User: The target is the acyl carrier protein AcpXL from Pseudomonadota, and the binder is an antibody Fv.

Target sequence: MSTTFDKVAKIIADTSEIDIDTITPESHTIDDLGIDSLDFLDIVFAIDKEFGIKVPLEKWTQEVNDGKASTDDYFVMKNLCAKIDALVAAKTA

Starting design: VH: QVQLVQSGAEVKKPGASVKVSCKASGYTFTNHKINWMRQAPGQGLEWMGWINPKNGETTYADKFQGRVTFTLDTSISTAYMELSRLRSDDTAVYYCARVSPSTDALHYWGQGTLVTVSS VL: DVVMTQSPLSLPVTLGQPASISCRSSQSVVGFLGFITLHWYLQKPGQSPQLLIYLVAQRASGVPDRFSGSGSGTDFTLKISRVEAEDVGVYYCMQYSQGLYTFGQGTKLEIK

This is the structural model for those sequences.
């Protein structure tokens, strides 16, 4: 069974033509991997489709703008994957 | 360990050109835009524009359009700013800075290059 | 074009007292993924500017927690809860939107 990390890493590598071997749990998807905003939106769309969820980007950006979260909470791979897992769990509950 | 090291001070006559270098180290040069700013003596910071090393795209602030050119040498991880038709009011410290793409903040700055334009 | 207006431009402050700097944008400043791309820099005497606060409220690495940022819409504030001698310098707000950066005029903080 592939993990959330494995699936998200594959999505990123396919969408942005990034070597999947350079992606680690500690990778910042934008600053470390060089993903631009258009690629990131495509990645989010692919995540929505792969996991059958809706990533709440507006809510996440509002939390950062309000000082309630940092960008690392959403863009570091391990944290992103944990957020996706929580969204999947909430959908199937 | 990200570093931006700029070329040394320059003294120029009005009408000349100056080319300032900004050598980057400690990161993948093509992943981050380079911004150029200047600061005249006793004055505030002024944005001049940026260059994207990934594709060579540039944006210039309106004030400098037609007088400034940004270039790159990716083989040595270096960005250049050239300002032409210099005037005395171009006397300033010129800075390069690296963009953090997730925030668009300028986290790392060069040490500055003093350009003095005097007759 | 976005205009950034700081006030005050000169801020004499007594050591140990709070300080507050206002920055207003002429229009909404929204960057990558909808973040409010409003940042604060400190330029200490004789130094390059250094990032202090990014994205309105996020402290840069190594910045003491006596510095805080807040704001919404077009009105933003940098606060120092207790001014120390090392806080002397010029504070700039900066915005990014639609490919363009704009600095405020700067606020010179001095110990009186």
């Amino acid at each position: 069974m592939s993990t959330t990390f494995d699936k998200v890493a594959k999505i990123i590598a396919d969408t942005s033509e990034i070597d999947i071997d350079t992606i680690t749990p500690e990778s910042h998807t934008i600053d470390d991997l060089g993903i631009d905003s258009l690629d990131f939106l495509d990645i989010v769309f692919a995540i929505d489709k792969e996991f059958g969820i809706k990533v709440p980007l507006e809510k996440w950006t509002q939390e950062v703008n309000d000082g309630k979260a940092s960008t690392d909470d959403y863009f570091v791979m391990k944290n992103l994957c944990a957020k996706i897992d929580a969204l999947v769990a909430a959908k199937t509950a | 360990q990200v570093q931006l090291v700029q070329s040394g001070a320059e003294v120029k006559k009005p009408g000349a050109s100056v080319k300032v270098s900004c050598k980057a180290s400690g990161y993948t040069f093509t992943n981050h835009k380079i911004n150029w700013m200047r600061q005249a003596p006793g004055q505030g910071l002024e944005w001049m524009g940026w260059i994207n090393p990934k594709n060579g795209e540039t944006t210039y602030a309106d004030k400098f359009q037609g007088r400034v050119t940004f270039t790159l040498d990716t083989s040595i991880s270096t960005a250049y700013m050239e300002l032409s038709r210099l005037r005395s009011d171009d006397t300033a410290v010129y800075y390069c800075a690296r963009v953090s793409p997730s925030t668009d903040a300028l986290h790392y700055w060069g040490q500055g290059t003093l350009v003095t334009v005097s007759s | 074009d976005v205009v950034m207006t700081q006030s005050p431009l000169s801020l004499p402050v007594t050591l140990g007292q709070p300080a507050s700097i206002s920055c207003r944008s002429s229009q909404s400043v929204v960057g990558f993924l909808g973040f409010i791309t409003l940042h604060w820099y400190l330029q200490k005497p004789g130094q390059s500017p250094q990032l202090l606060i990014y994205l309105v409220a996020q402290r840069a690495s190594g910045v003491p927690d006596r510095f805080s940022g807040s704001g919404s819409g077009t009105d933003f504030t940098l606060k120092i809860s207790r001014v120390e001698a090392e806080d002397v310098g010029v504070y700039y707000c900066m915005q990014y939107s639609q490919g363009l950066y704009t600095f405020g005029q700067g606020t010179k903080l001095e110990i009186k």

Where does the antibody sit?

Advisor: It covers a mostly helical site. Every structure here, and every gain, loss or tie, is a computational estimate rather than a measurement. Antibody residues carry HC or LC for heavy or light chain, numbered sequentially along each; unprefixed residues are the target's.

HC S102 in CDR-H3 rests against I30 and hydrogen-bonds to D31. In CDR-L1, LC L33 meets F40 and L41, LC F35 lies against T61, V64, T71 and F75, and the backbones of LC G34 and LC I36 bond to N65. LC Q58 in CDR-L2 bonds to the backbone of V64 and A69.

User: How does binding change with HC S100D, LC L33W, LC F35H and LC Q58F?

Advisor: Predicted binding deteriorates sharply. The candidate cannot be placed reliably, so its contacts are unknown. The mutations alter two hydrophobic anchors, remove a hydrogen-bonding amide and put an acid near D31, any of which might hurt.

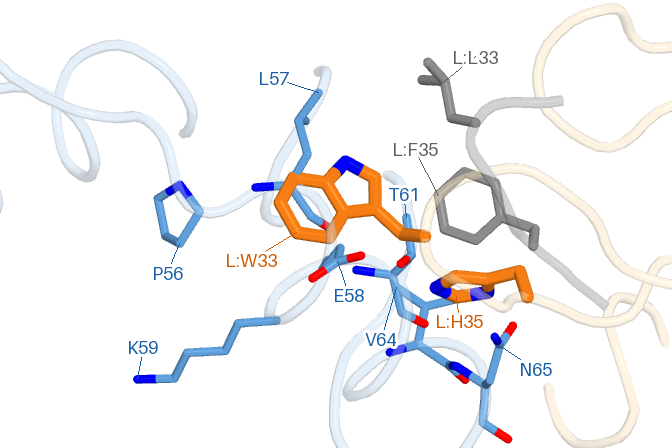
LC L33W and LC F35H are overlaid on the earlier pose near T61, V64 and N65, with old side chains gray, new ones orange and target residues blue. Only one of the repeated predictions is pictured each time, with dashes for its possible hydrogen bonds; some don't hold up in repeat predictions, and the text doesn't count them.

User: Which way does affinity move with HC N31L and HC T103D?

Advisor: Upward, in the prediction, making this the incumbent. HC L31 touches G34 as the asparagine does, and HC 103 has no lasting contact either way. Elsewhere, HC P101 gains I30, HC S102 gains F75 and the LC L33 backbone bonds to T61, while HC K54 loses its bond to G34. The benefit may be indirect, through loop seating.

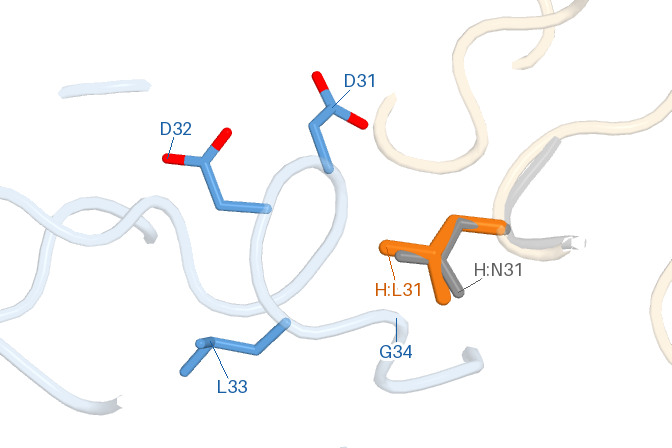
HC N31L is shown beside D31, D32 and G34.

User: Could HC L31I, LC L33P, LC F35Y and LC I36V give a tighter hold?

Advisor: No, the modelled hold is far looser. Three of the positions keep their contacts, but proline at LC 33 gives up F40, L41 and F75. It also loses the backbone bond to T61, consistent with its lack of an amide hydrogen. That makes it the likeliest culprit, though it is not isolated.

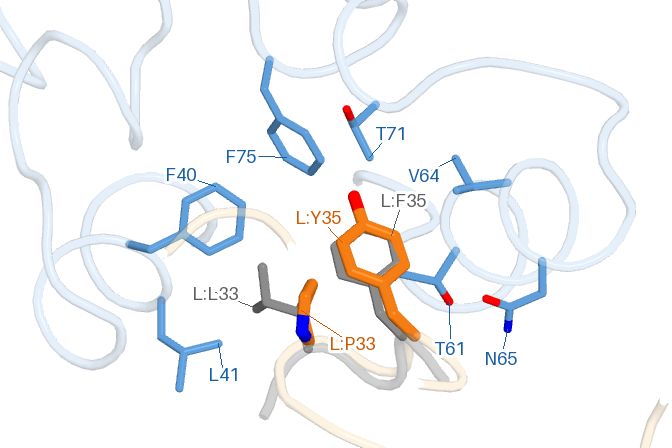
LC F35Y and LC L33P are shown with F40, L41, T61 and F75.

User: How does a candidate with HC S100Y, HC P101K, LC G34H and LC Q58V compare with the incumbent?

Advisor: It is predicted to bind much more weakly. LC H34 loses the backbone bond to N65, and valine at LC 58 cannot replace glutamine's bonds to V64 and A69. HC K101 gains a salt bridge to D72 and a backbone bond to D31, apparently too little compensation.

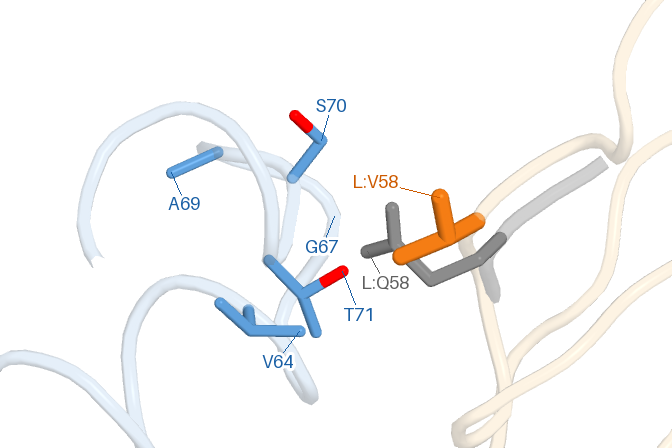
LC Q58V is shown near V64, A69 and S70.

User: Does the antibody retain less affinity with HC L31R and LC I36S?

Advisor: No, computed affinity is about the same, and the incumbent stays. HC R31 adds a bond to the D32 backbone, while HC H32 loses its grip on D31. LC S36 keeps the backbone bond to N65 without isoleucine's packing, and LC L55 and LC V56 pick up contacts there. Gains and losses may cancel.

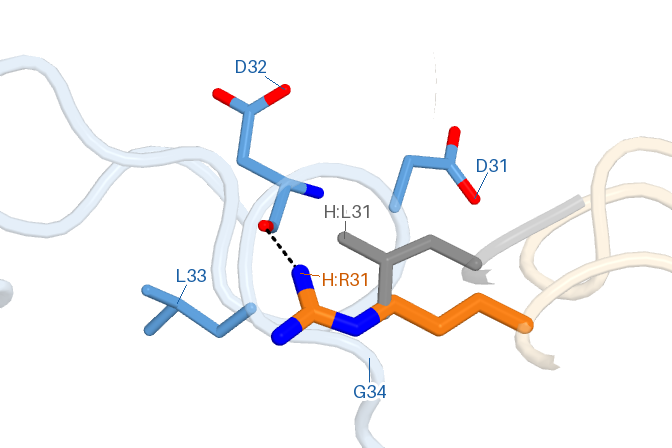
HC L31R is shown beside D32 and G34.

User: What happens to binding with HC P101S and LC V56Y?

Advisor: It deteriorates in the model. Serine at HC 101 only grazes I30, where the proline ring packs. LC Y56 reaches N65 better than valine and bonds to its backbone, so an added hydrogen bond does not guarantee a better candidate.

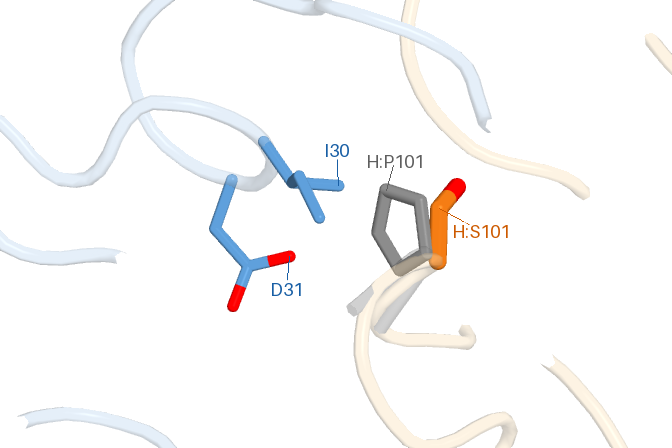
HC P101S is shown with I30 and D31.

User: Where does affinity go with LC I36T and LC Q58W?

Advisor: Predicted affinity goes down. Tryptophan lies across G67, A69 and S70 but forfeits glutamine's hydrogen bonds. N65 also loses its packing with LC 36 and its bond to LC G34. Extra bulk seems a poor trade for these contacts.

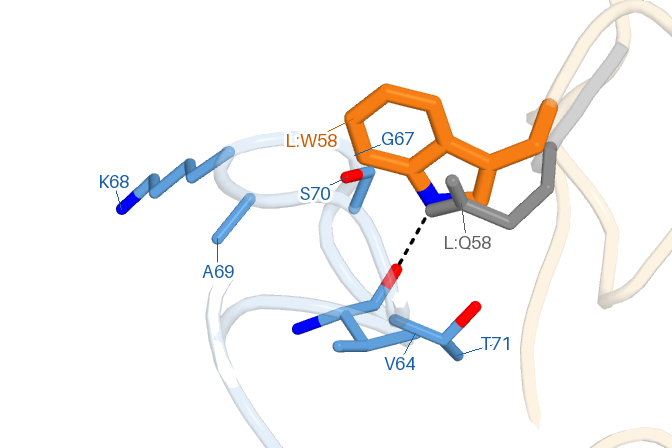
LC Q58W is shown with V64, G67, A69 and S70.

User: Might HC K33P, LC F32I, LC T37Q and LC Q58N tighten the hold?

Advisor: Yes, a tighter hold is predicted, and all four carry forward. LC I32 touches L38 as well as S37. The shorter amide of LC N58 keeps the bond to V64, though not A69. HC L31 moves from G34 to D32, LC L33 adds S37 and HC P101 eases off I30. HC 33 and LC 37 make no stable contact before or after, and no single mutation can take the credit.

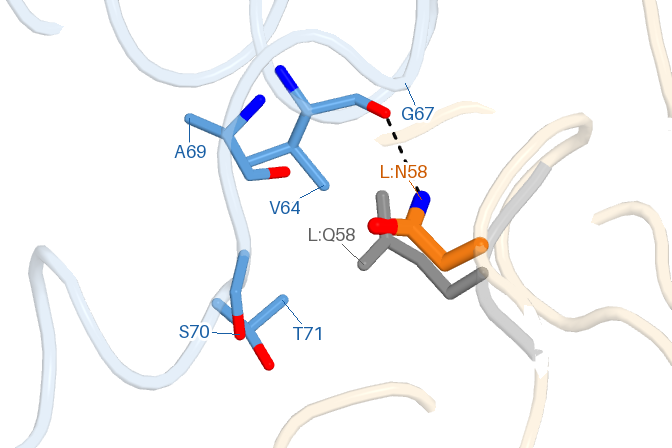
LC Q58N is shown near V64 and A69.

User: Describe binding with HC H32R, HC S100R, HC P101A and HC S102H, relative to the incumbent.

Advisor: It is expected to be weaker. The pose shifts, with HC R32 and HC R100 forming salt bridges to D36 and D31, respectively. HC H102 spreads over T29, I35 and F40 but loses serine's bonds to D31. LC L33 also leaves F75 and LC F35 leaves T71, so matching the target's charge may cost the original fit.

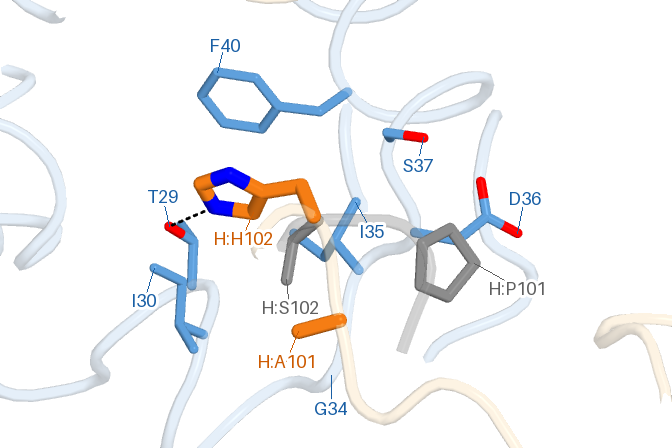
HC S102H and HC P101A are shown near T29, I30 and F40, with the old binder overlaid on the new pose.

User: Is less affinity retained with HC L31A and HC K54E?

Advisor: Yes, less is predicted. Alanine loses leucine's packing on D32, and HC 54 loses its faint touch on G34. Swapping a positive charge for a negative one near this acidic stretch may also contribute.

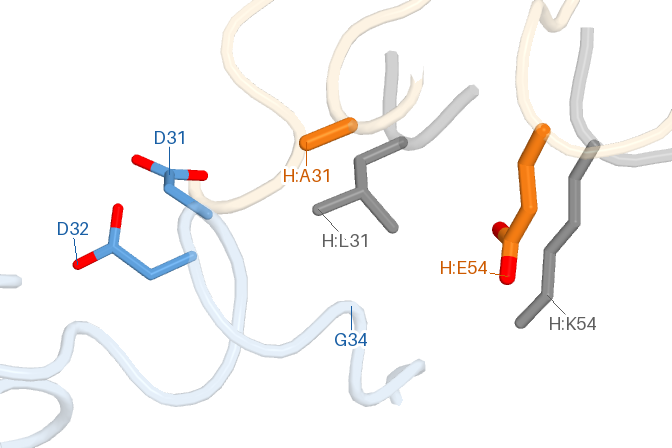
HC L31A and HC K54E are shown with D31, D32 and G34.

User: In which direction, if any, do HC D104F and LC V56A change binding?

Advisor: Computed binding improves, and this candidate becomes the incumbent. HC 104 has no persistent contact in either form, and LC 56 still only brushes N65. The contacts do not explain the gain, though removing a negative charge could suit an acidic target.

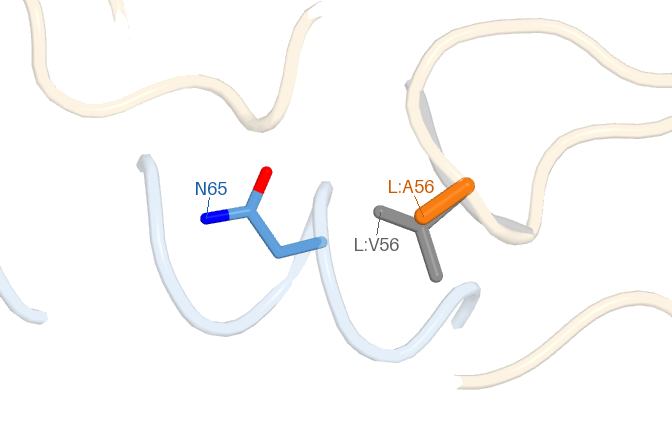
LC V56A is shown beside N65.

User: Which way does affinity shift with HC P33A, LC V30L, LC I32F and LC S97T?

Advisor: Downward, by prediction. Only LC 32 touches the target, meeting S37 with either side chain. Its neighbor LC L33, however, loses S37, L41 and F75, suggesting that the mutations unsettle CDR-L1.

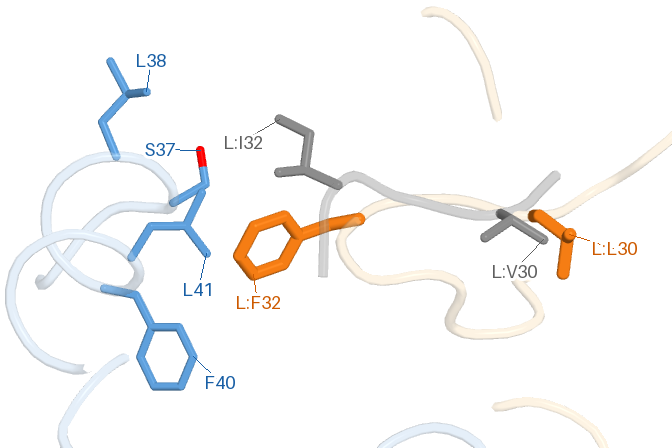
LC I32F and LC V30L are shown with S37, L38, F40 and L41.

User: Could HC S100N and LC I36G strengthen the grip?

Advisor: No, the predicted grip is much looser. HC N100 sits closer against D31, while LC G36 keeps the backbone bond to N65 but loses the packing. Serine loses that packing too in a candidate that ties, so glycine's flexibility or the HC mutation may explain the larger drop.

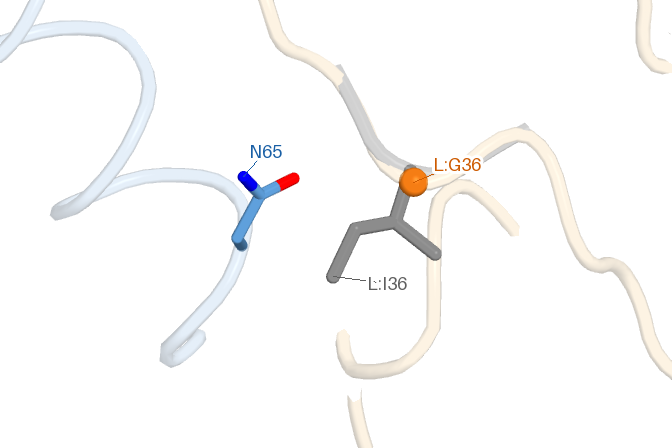
LC I36G is shown beside N65.

User: How does binding with HC H32K and HC P101W compare with the incumbent's?

Advisor: It is modelled as weaker. HC K32 still touches D31 but lacks histidine's bond to its backbone. HC W101 adds its own backbone bond to D31, which apparently does not compensate.

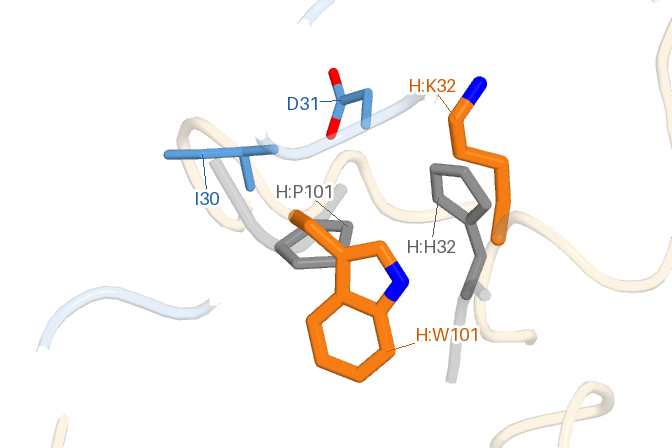
HC H32K and HC P101W are shown with I30 and D31.

User: Does a candidate with HC H32A, HC S102M, LC F35Y and LC A56G keep less affinity?

Advisor: Yes, far less is expected, and no dependable pose emerges. Alanine and methionine cannot make the side-chain hydrogen bonds that HC H32 and HC S102 offer D31. That is a plausible cause, although the LC mutations cannot be cleared.

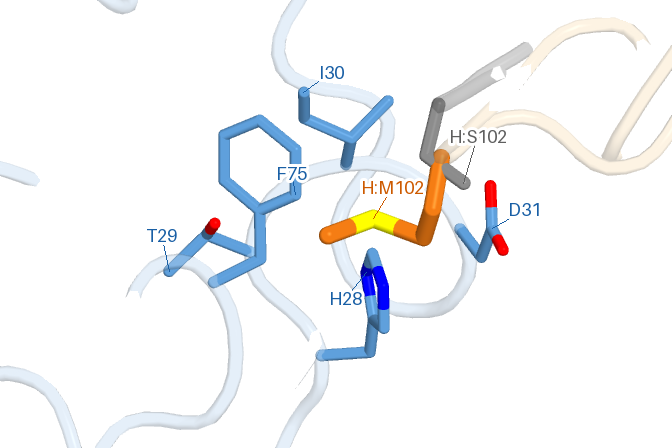
HC S102M is overlaid on the earlier pose near I30, D31 and F75.

User: How does binding respond to HC P101L, LC I32F, LC G34F and LC A57S?

Advisor: Predicted binding deteriorates greatly. LC S57 trades packing on D66 for bonds to the backbone of V64, N65 and G67, and the other mutated positions keep their contacts. Elsewhere, LC L33 leaves S37 and HC S102 loses its bonds to D31, perhaps the more serious loss.

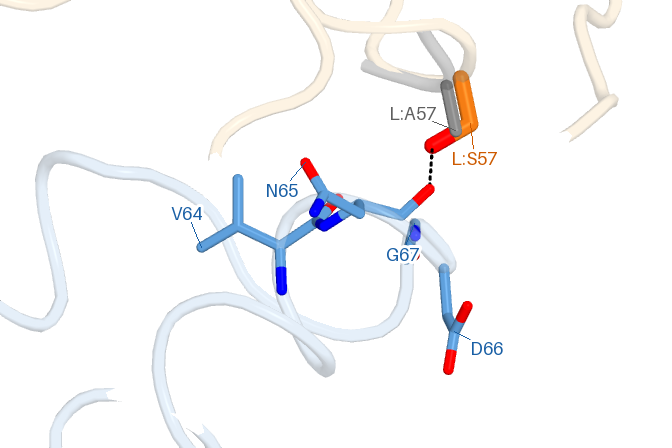
LC A57S is shown with V64, N65, D66 and G67.

User: Which design is best overall?

Advisor: The best carries HC N31L, HC K33P, HC T103D, HC D104F, LC F32I, LC T37Q, LC V56A and LC Q58N. It is predicted to bind far better than the start, with a confidently modelled interface.

Final design: VH: QVQLVQSGAEVKKPGASVKVSCKASGYTFTLHPINWMRQAPGQGLEWMGWINPKNGETTYADKFQGRVTFTLDTSISTAYMELSRLRSDDTAVYYCARVSPSDFALHYWGQGTLVTVSS VL: DVVMTQSPLSLPVTLGQPASISCRSSQSVVGILGFIQLHWYLQKPGQSPQLLIYLAANRASGVPDRFSGSGSGTDFTLKISRVEAEDVGVYYCMQYSQGLYTFGQGTKLEIK

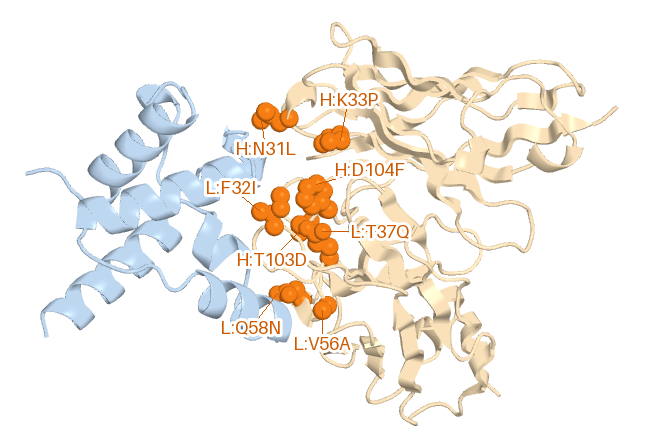
The final complex shows the target in pale blue and the binder in pale orange, with side chains that differ from the start as orange spheres.

User: What does this target want from a binder?

Advisor: The predictions favor hydrogen-bonding side chains at D31, namely a small serine at HC 102 and histidine at HC 32, with HC L31 packing on nearby D32. They favor hydrophobic LC L33 and LC F35 over the patch around F40, L41, V64 and F75, with LC I32 alongside. The backbones of LC G34 and LC I36 hold N65, and an amide at LC 58 reaches the V64 backbone.

They disfavor candidates with proline at LC 33, glycine at LC 36, hydrophobic residues at LC 58, or larger replacements for HC S100 and HC S102. Because the mutations come in groups, these preferences are inferences. Broadly, the predictions favor preserving the anchors and varying their surroundings over adding salt bridges or bulk at the anchors' expense.